User: What surface does this nanobody cover on its target, a MoaD/ThiS family protein from Euzebya?

Target: MASTTVRLPGVLRPAIGGVREVSVNGTTVREAVEDLCRQHPTLTVRLFDEDGHLRRHVLCVHNGATTRLDDELALADGDELAILPAVSGG

Starting binder: EVQLVESGGGLVQTGDSLRLSCAASGSLSDDSSMAWFRQAPGKQRELVARVDYDGNAHYADFAKVRFTISRDTAKQTVYLQMSSLRPEDTAVYYCAVLEPFRQYWGQGTQVTVSS

The predicted pose of the binder on its target:
């Protein structure tokens, strides 16, 4: 079990009271994001589709590398996690 | 599998009150939050209020004064008491159960507020 913070993009901060980051726990990155959504349930709607997959316009970044949360990336204390908007061409 | 059934919508006059109910079938975790969202024609679905398993509630700014959410955990039911209704509250109201990585939605109940 590791502890870290998840930094959130400005567009999501109103949904969680304006905070810039949330402290989370997990043994994997996926579990840490699960803890984030447990603390702030409306983020489930914003981050995941109705099939439970990370939305295409949402990026999860772990130590500078993107993940779609479909793997078992280990989480260590002091890891960097961020949720970022993905900008697609339009 | 969780299924949600809303009831209580209808046509009312400006100033009236309505109480919406939503019952969930299936097992809900103690991580679950129950919520009401609404969607007016041509607008995006927006949160009205949510309540966690322990009964702590959160409201959108427009709902803070006029609406009250409550949850009966034993009956797996969430309620939305709407007071002082206005024409701008006209929308389809959706019940939702939110868990980490999982979301369940009802079919919606129409609320129409005439002047």
């Amino acid at each position: 079990m590791a502890s870290t913070t998840v930094r959130l993009p400005g567009v999501l901060r109103p949904a969680i009271g304006g905070v810039r980051e949330v402290s989370v726990n997990g043994t994997t990155v996926r579990e840490a994001v699960e803890d984030l959504c447990r603390q702030h349930p409306t983020l489930t709607v914003r981050l995941f589709d109705e099939d439970g997959h990370l939305r295409r316009h949402v990026l999860c970044v772990h130590n500078g590398a993107t993940t779609r949360l479909d793997d078992e990336l280990a989480l260590a204390d002091g890891d960097e996690l961020a949720i970022l908007p993905a900008v697609s061409g339009g | 599998e969780v299924q949600l059934v809303e009831s209580g919508g209808g046509l009312v006059q400006t100033g009236d009150s309505l109480r919406l109910s939503c019952a969930a079938s299936g097992s809900l975790s103690d991580d679950s939050s129950m919520a009401w969202f609404r969607q007016a024609p041509g607008k995006q679905r927006e949160l009205v209020a949510r309540v966690d398993y322990d009964g702590n509630a959160h409201y959108a700014d427009f709902a803070k004064v006029r609406f009250t959410i409550s949850r009966d955990t034993a009956k797996q039911t969430v309620y939305l008491q709407m007071s002082s209704l206005r024409p701008e509250d006209t929308a389809v109201y959706y019940c939702a159960v939110l868990e980490p990585f999982r979301q369940y939605w009802g079919q919606g109940t129409q609320v129409t507020v005439s002047s």

Model: It covers a helical stretch from target Arg30 to Val45 and the following loop, where hydrophobic side chains lie among charged ones. Binder numbering is sequential along the chain. All structures and binding outcomes here are predictions from modeled interfaces, not measurements.

User: What is the expected effect of changing binder Leu98 to Tyr?

Model: It is expected to diminish binding greatly. In the parent sequence, the best design so far, this CDR3 leucine rests on target Pro41 and Val45. The variant has no reliable pose, perhaps because a large phenol fits that hydrophobic spot poorly.

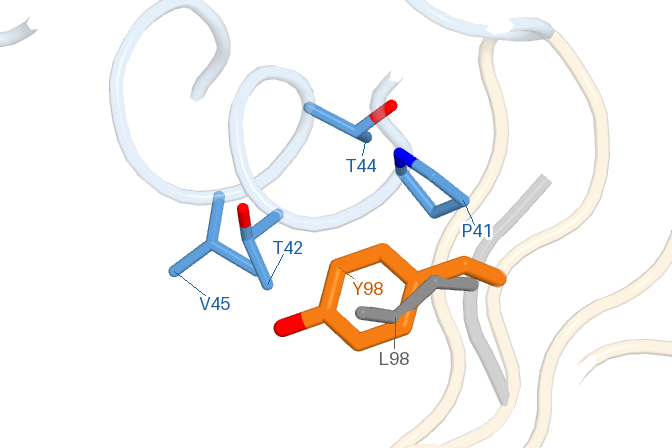
Leu98 to Tyr, overlaid on the parent pose near target Pro41 and Val45, with the old side chain gray, the new orange and target residues blue. Each close-up shows one of several predicted models, with close polar atoms joined by dashes; the description keeps to bonds found in a majority of the models.

User: Suppose binder Arg50 becomes Ser. What happens?

Model: Binding would probably weaken. This CDR2 arginine lies against target Pro41, a contact serine may be too short to keep, though no dependable pose emerges to confirm it.

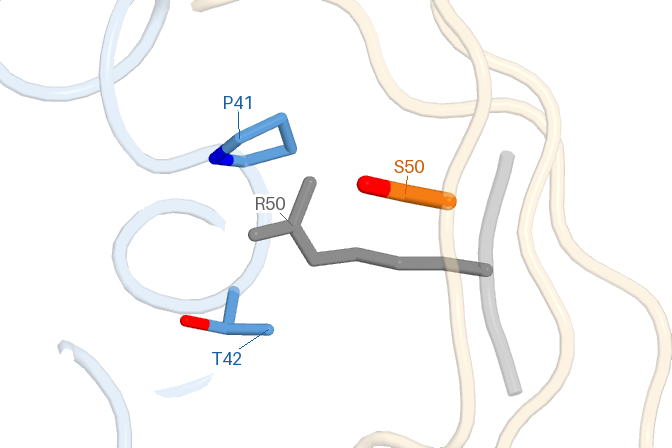
Arg50 to Ser, with target Pro41 and Thr42.

User: What affinity change is expected for binder Leu98 to Val?

Model: A large predicted decrease, with no settled pose. Valine is hydrophobic too, but shorter and branched near the backbone, so it may not reach target Pro41 and Val45.

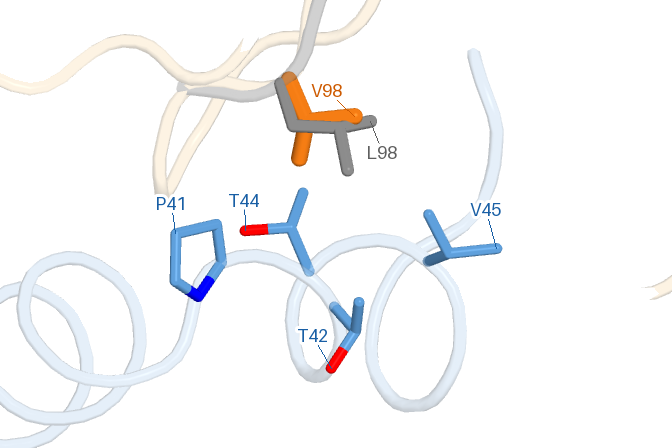
Leu98 to Val, overlaid on the parent pose near target Pro41 and Val45.

User: How should binder Leu98 to Phe affect binding?

Model: It should diminish it sharply, and the binder's placement is again uncertain. With both aromatics and valine faring badly, the spot beside target Pro41 seems to need leucine's shape as well as its hydrophobicity.

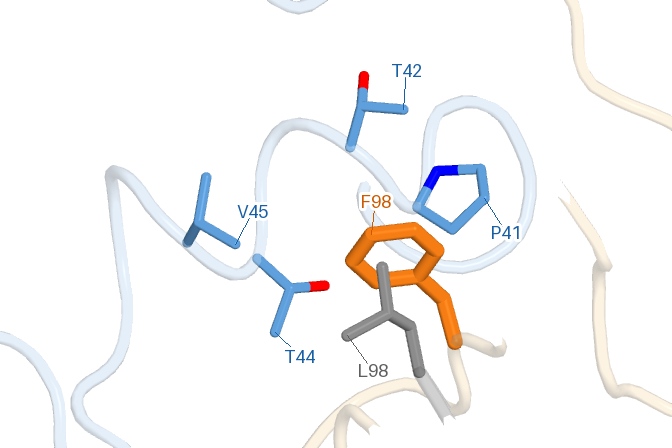
Leu98 to Phe, with target Pro41, Thr42, Thr44 and Val45.

User: What if binder Pro100 becomes Lys?

Model: Binding would probably weaken greatly. This CDR3 proline nestles against target Glu34, Cys37 and Arg38. Lysine yields no trustworthy pose, possibly because it replaces a compact ring that stiffens the loop.

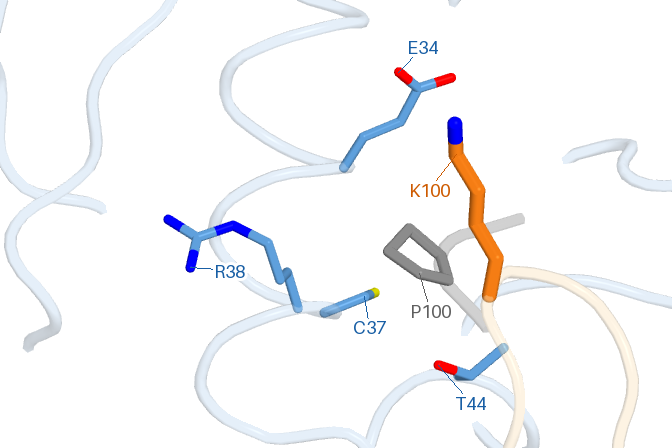
Pro100 to Lys, with target Glu34, Cys37 and Arg38.

User: What is the affinity forecast for binder Gln103 to Ile?

Model: A steep predicted decrease. This CDR3 glutamine hydrogen-bonds to the backbone of target Phe48 and Asp49 and touches Glu50. Isoleucine's side chain cannot make such bonds, but without a reliable pose the cause remains open.

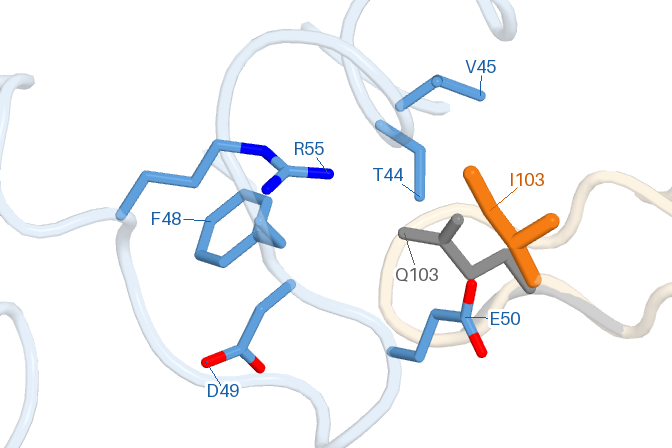
Gln103 to Ile, overlaid on the parent pose near target Phe48, Asp49 and Glu50.

User: What effect is expected from binder Phe101 to Trp?

Model: Greatly diminished binding is expected. This CDR3 phenylalanine sits among target Arg30, Val33, Glu34 and Phe48. The model cannot place the variant with confidence, suggesting that the larger indole overfills the site.

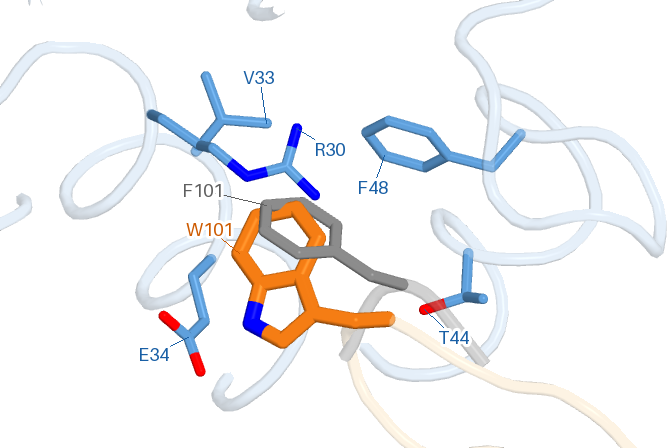
Phe101 to Trp, overlaid on the parent pose near target Arg30, Val33, Glu34 and Phe48.

User: Suppose the binder takes both Ala57 to Pro and Gln103 to Pro?

Model: Binding would likely improve, and this becomes the parent sequence. Position 57, in CDR2, has no consistent target contact before or after. Pro103 gives up glutamine's hydrogen bonds and rests on target Thr44, Phe48, Asp49 and Glu50. Binder Arg102 now bonds to the backbone of Glu50 and touches Asp51, while binder Leu98 leaves Val45.

So glutamine's bonds are dispensable here. Proline may set CDR3 in a favorable shape, but neither change can be credited alone.

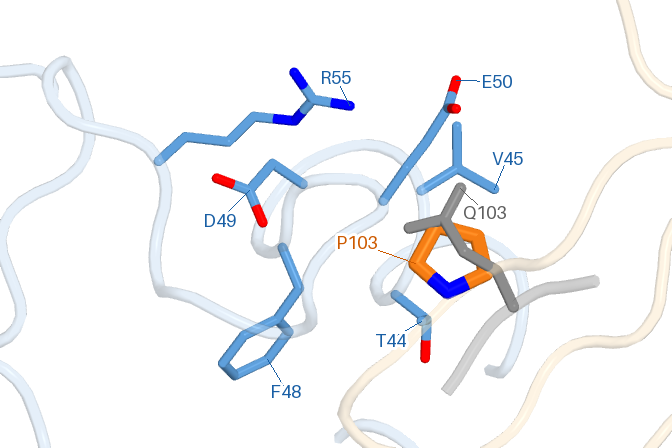
Gln103 to Pro, with target Thr44, Phe48, Asp49 and Glu50.

User: What happens to affinity with binder Pro103 to His?

Model: A large decrease is predicted, with no stable placement. Histidine is bulkier and frees the backbone, which may undo proline's fit against target Thr44 and the Phe48 loop.

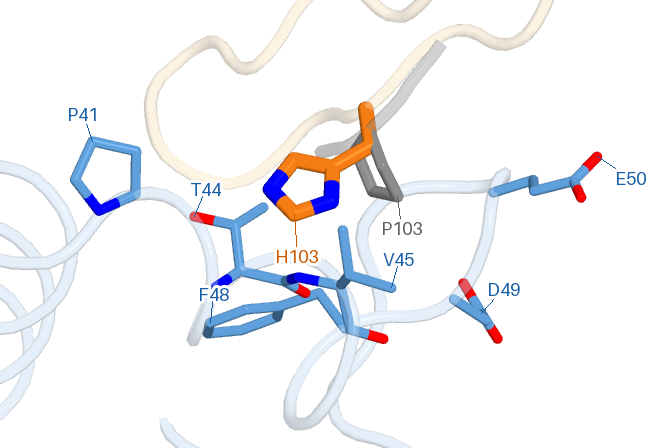
Pro103 to His, overlaid on the parent pose near target Thr44, Phe48 and Asp49.

User: What is the expected effect of binder Asp31 to Asn with Arg102 to Thr?

Model: They are expected to diminish binding greatly. In CDR1, Asn31 still touches target Arg38 but loses the salt bridge, along with the like-charge pairing with Glu34. Thr102 keeps only target Gly52, losing arginine's hydrogen bond and its contacts with acidic Glu50 and Asp51. Binder Leu47 also leaves target Thr42. Losing a positive side chain beside an acidic loop is a plausible cause, though not an isolated one.

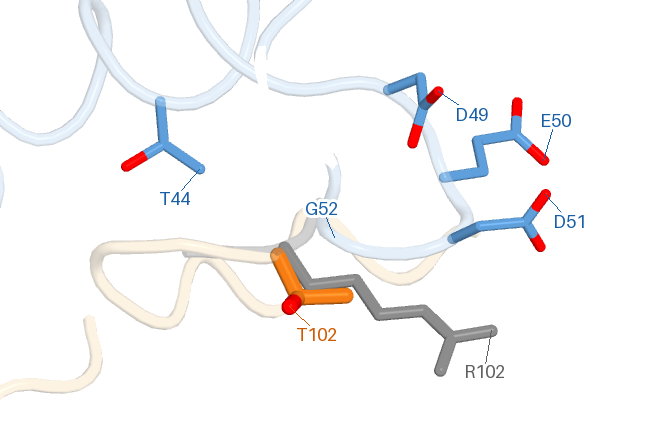
Arg102 to Thr, with target Glu50, Asp51 and Gly52.

User: What if binder Asp31 becomes Tyr and Pro100 becomes Gly?

Model: Binding would probably weaken severely, and no clear pose emerges. Tyrosine puts bulk where aspartate pairs with target Arg38. Glycine removes the ring touching target Glu34 and may loosen a backbone that bonds to Thr44. Either could be responsible.

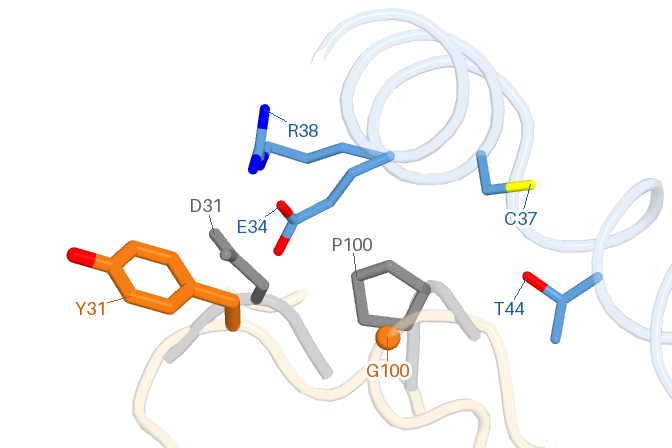
Asp31 to Tyr and Pro100 to Gly, overlaid on the parent pose near target Glu34, Arg38 and Thr44.

User: What affinity change is expected for binder Asp31 to Leu with Arg102 to Thr?

Model: A large predicted decrease, without a dependable pose. Leucine cannot pair with target Arg38, and threonine lacks arginine's reach along the acidic loop. Both Thr102 variants fare badly, but both also alter position 31.

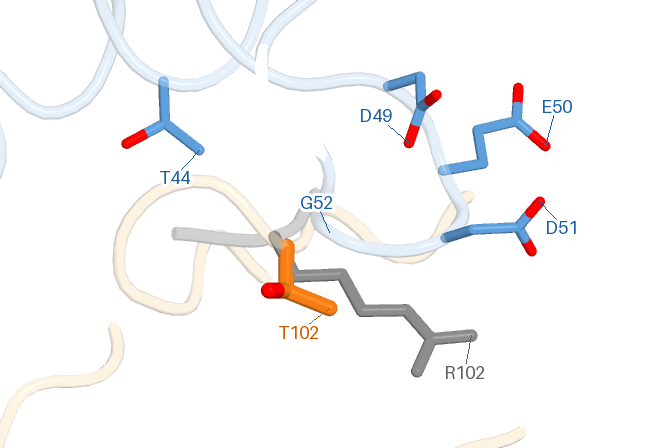
Arg102 to Thr, overlaid on the parent pose near target Glu50, Asp51 and Gly52.

User: How should binder Asp31 to Ser affect binding?

Model: It should enhance it, and the change is carried forward. Serine stays against target Arg38, giving up the salt bridge but also removing a negative charge near target Glu34. That relief may outweigh the loss. Since the bridge is dispensable, suspicion in the earlier Asn31 variant shifts toward Thr102.

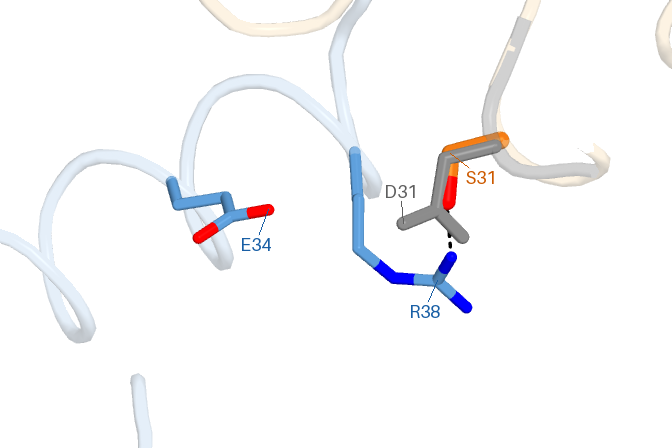
Asp31 to Ser, with target Glu34 and Arg38.

User: Suppose binder Phe101 becomes Leu?

Model: Binding would likely improve, making this the parent sequence. Leucine keeps the contacts with target Arg30, Val33, Glu34 and Phe48, and binder Pro100 regains Cys37 and Arg38. A smaller hydrophobic side chain may let the loop settle closer, consistent with tryptophan's poor showing.

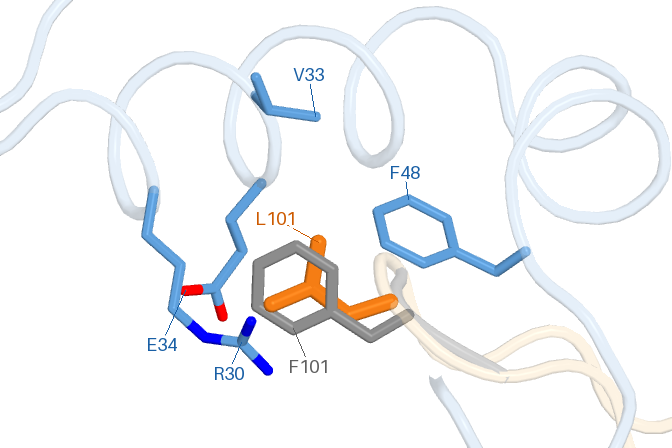
Phe101 to Leu, with target Arg30, Val33, Glu34 and Phe48.

User: What is the affinity forecast for binder Arg102 to His with Pro103 to Arg?

Model: A steep predicted decrease, with the pose unresolved. Histidine is shorter than arginine and mostly neutral, so it may lose hold of target Glu50 and Asp51. Arg103 removes the ring lying on target Thr44, Phe48 and Asp49. Their effects cannot be separated.

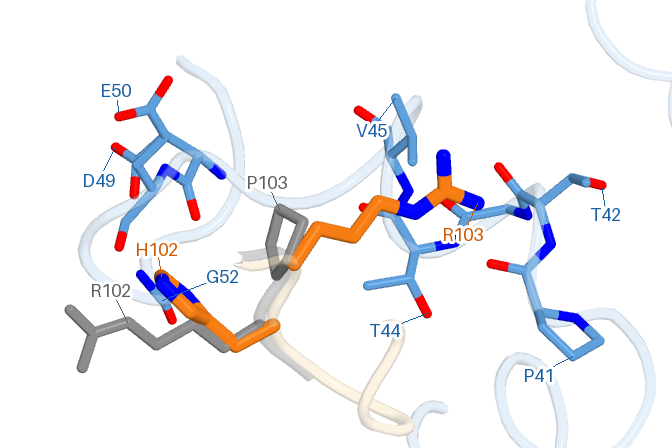
Arg102 to His and Pro103 to Arg, overlaid on the parent pose near target Thr44, Asp49 and Glu50.

User: What effect is expected from binder Pro100 to His?

Model: Greatly diminished binding is expected. Proline fits against target Glu34, Cys37 and Arg38 while its backbone bonds to Thr44. Histidine gives no convincing pose and, like lysine, may be too large and too permissive of backbone motion.

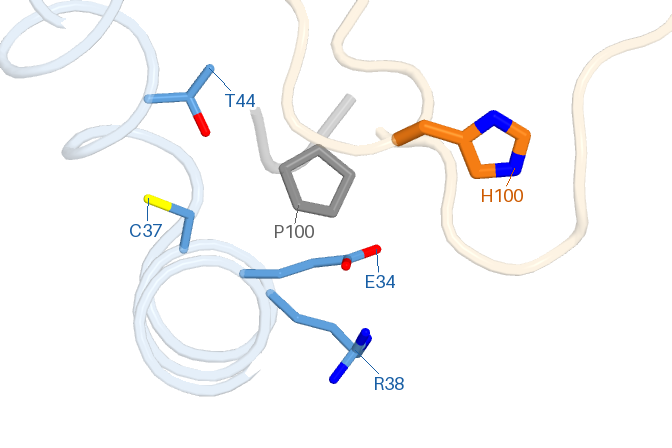
Pro100 to His, overlaid on the parent pose near target Glu34, Cys37, Arg38 and Thr44.

User: What if binder Pro100 becomes Ile?

Model: Binding would probably weaken greatly. Isoleucine still touches target Glu34 and Arg38 but loses Cys37 and the backbone bond to Thr44, and binder Ser31 loses its packing and hydrogen bond with Arg38. New contacts, binder Leu101 on target Cys37 and Pro103 on Val45, apparently do not compensate. Hydrophobicity seems no substitute for proline's geometry.

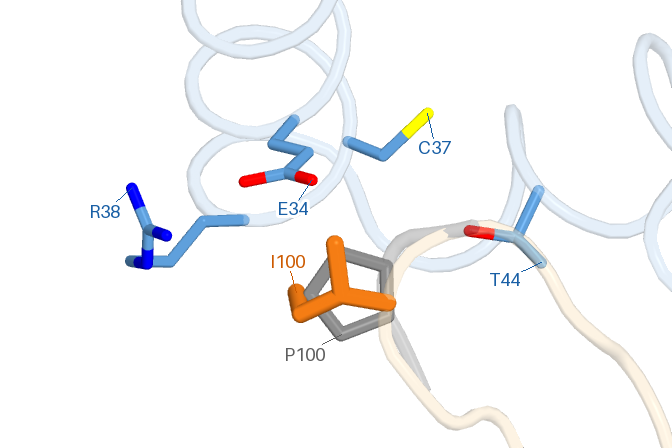
Pro100 to Ile, with target Glu34, Cys37, Arg38 and Thr44.

User: What affinity change is expected for binder Ser33 to Pro?

Model: A predicted decrease. Either residue touches target Pro41, but with proline, binder Ser31 loses its hydrogen bond and packing with target Arg38. Proline may bend CDR1 away from that arginine.

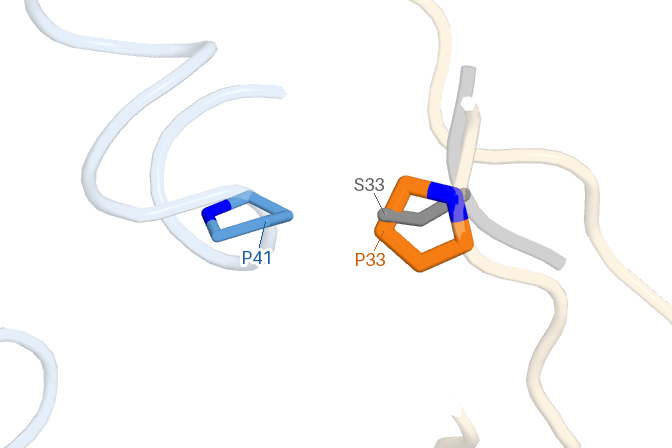
Ser33 to Pro, with target Pro41.

User: Which design is best overall, and what does this target want?

Model: The best carries Asp31 to Ser, Ala57 to Pro, Phe101 to Leu and Gln103 to Pro. It has a confidently modeled interface and is predicted to bind far better than the start.

Final binder: EVQLVESGGGLVQTGDSLRLSCAASGSLSDSSSMAWFRQAPGKQRELVARVDYDGNPHYADFAKVRFTISRDTAKQTVYLQMSSLRPEDTAVYYCAVLEPLRPYWGQGTQVTVSS

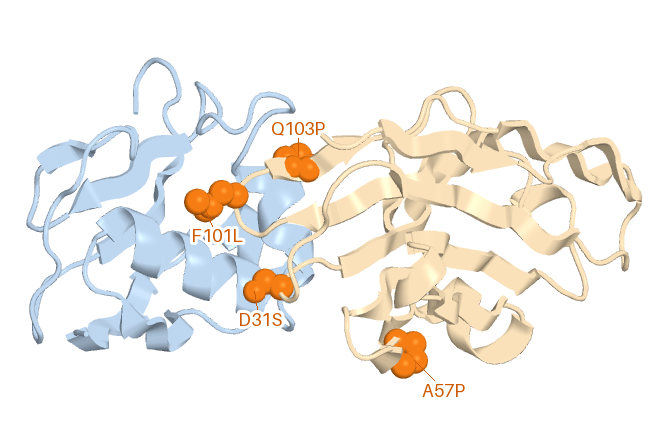
The final complex, with the target pale blue, the binder pale orange and the changed side chains as orange spheres.

The predictions favor a closely fitted CDR3: leucine at 98 on target Pro41, proline at 100 against the helix, and leucine at 101 beside target Val33 and Phe48. The backbone of binder Glu99 and Pro100 bonds to target Thr44. Long, positive Arg102 along the acidic loop and compact Pro103 also appear favored, though their benefits are not fully isolated.

Elsewhere, they favor small, neutral Ser31 by target Arg38, with binder Ser33 and Arg50 on target Pro41. Binder framework residues Phe37, Leu47 and Trp105, never varied, cover target Thr42 and Val45. The predictions argue against aromatics or valine at binder position 98, extra bulk at 101, replacing Pro100 or Pro103, shortening Arg50, proline at 33, and negative charge near target Glu34.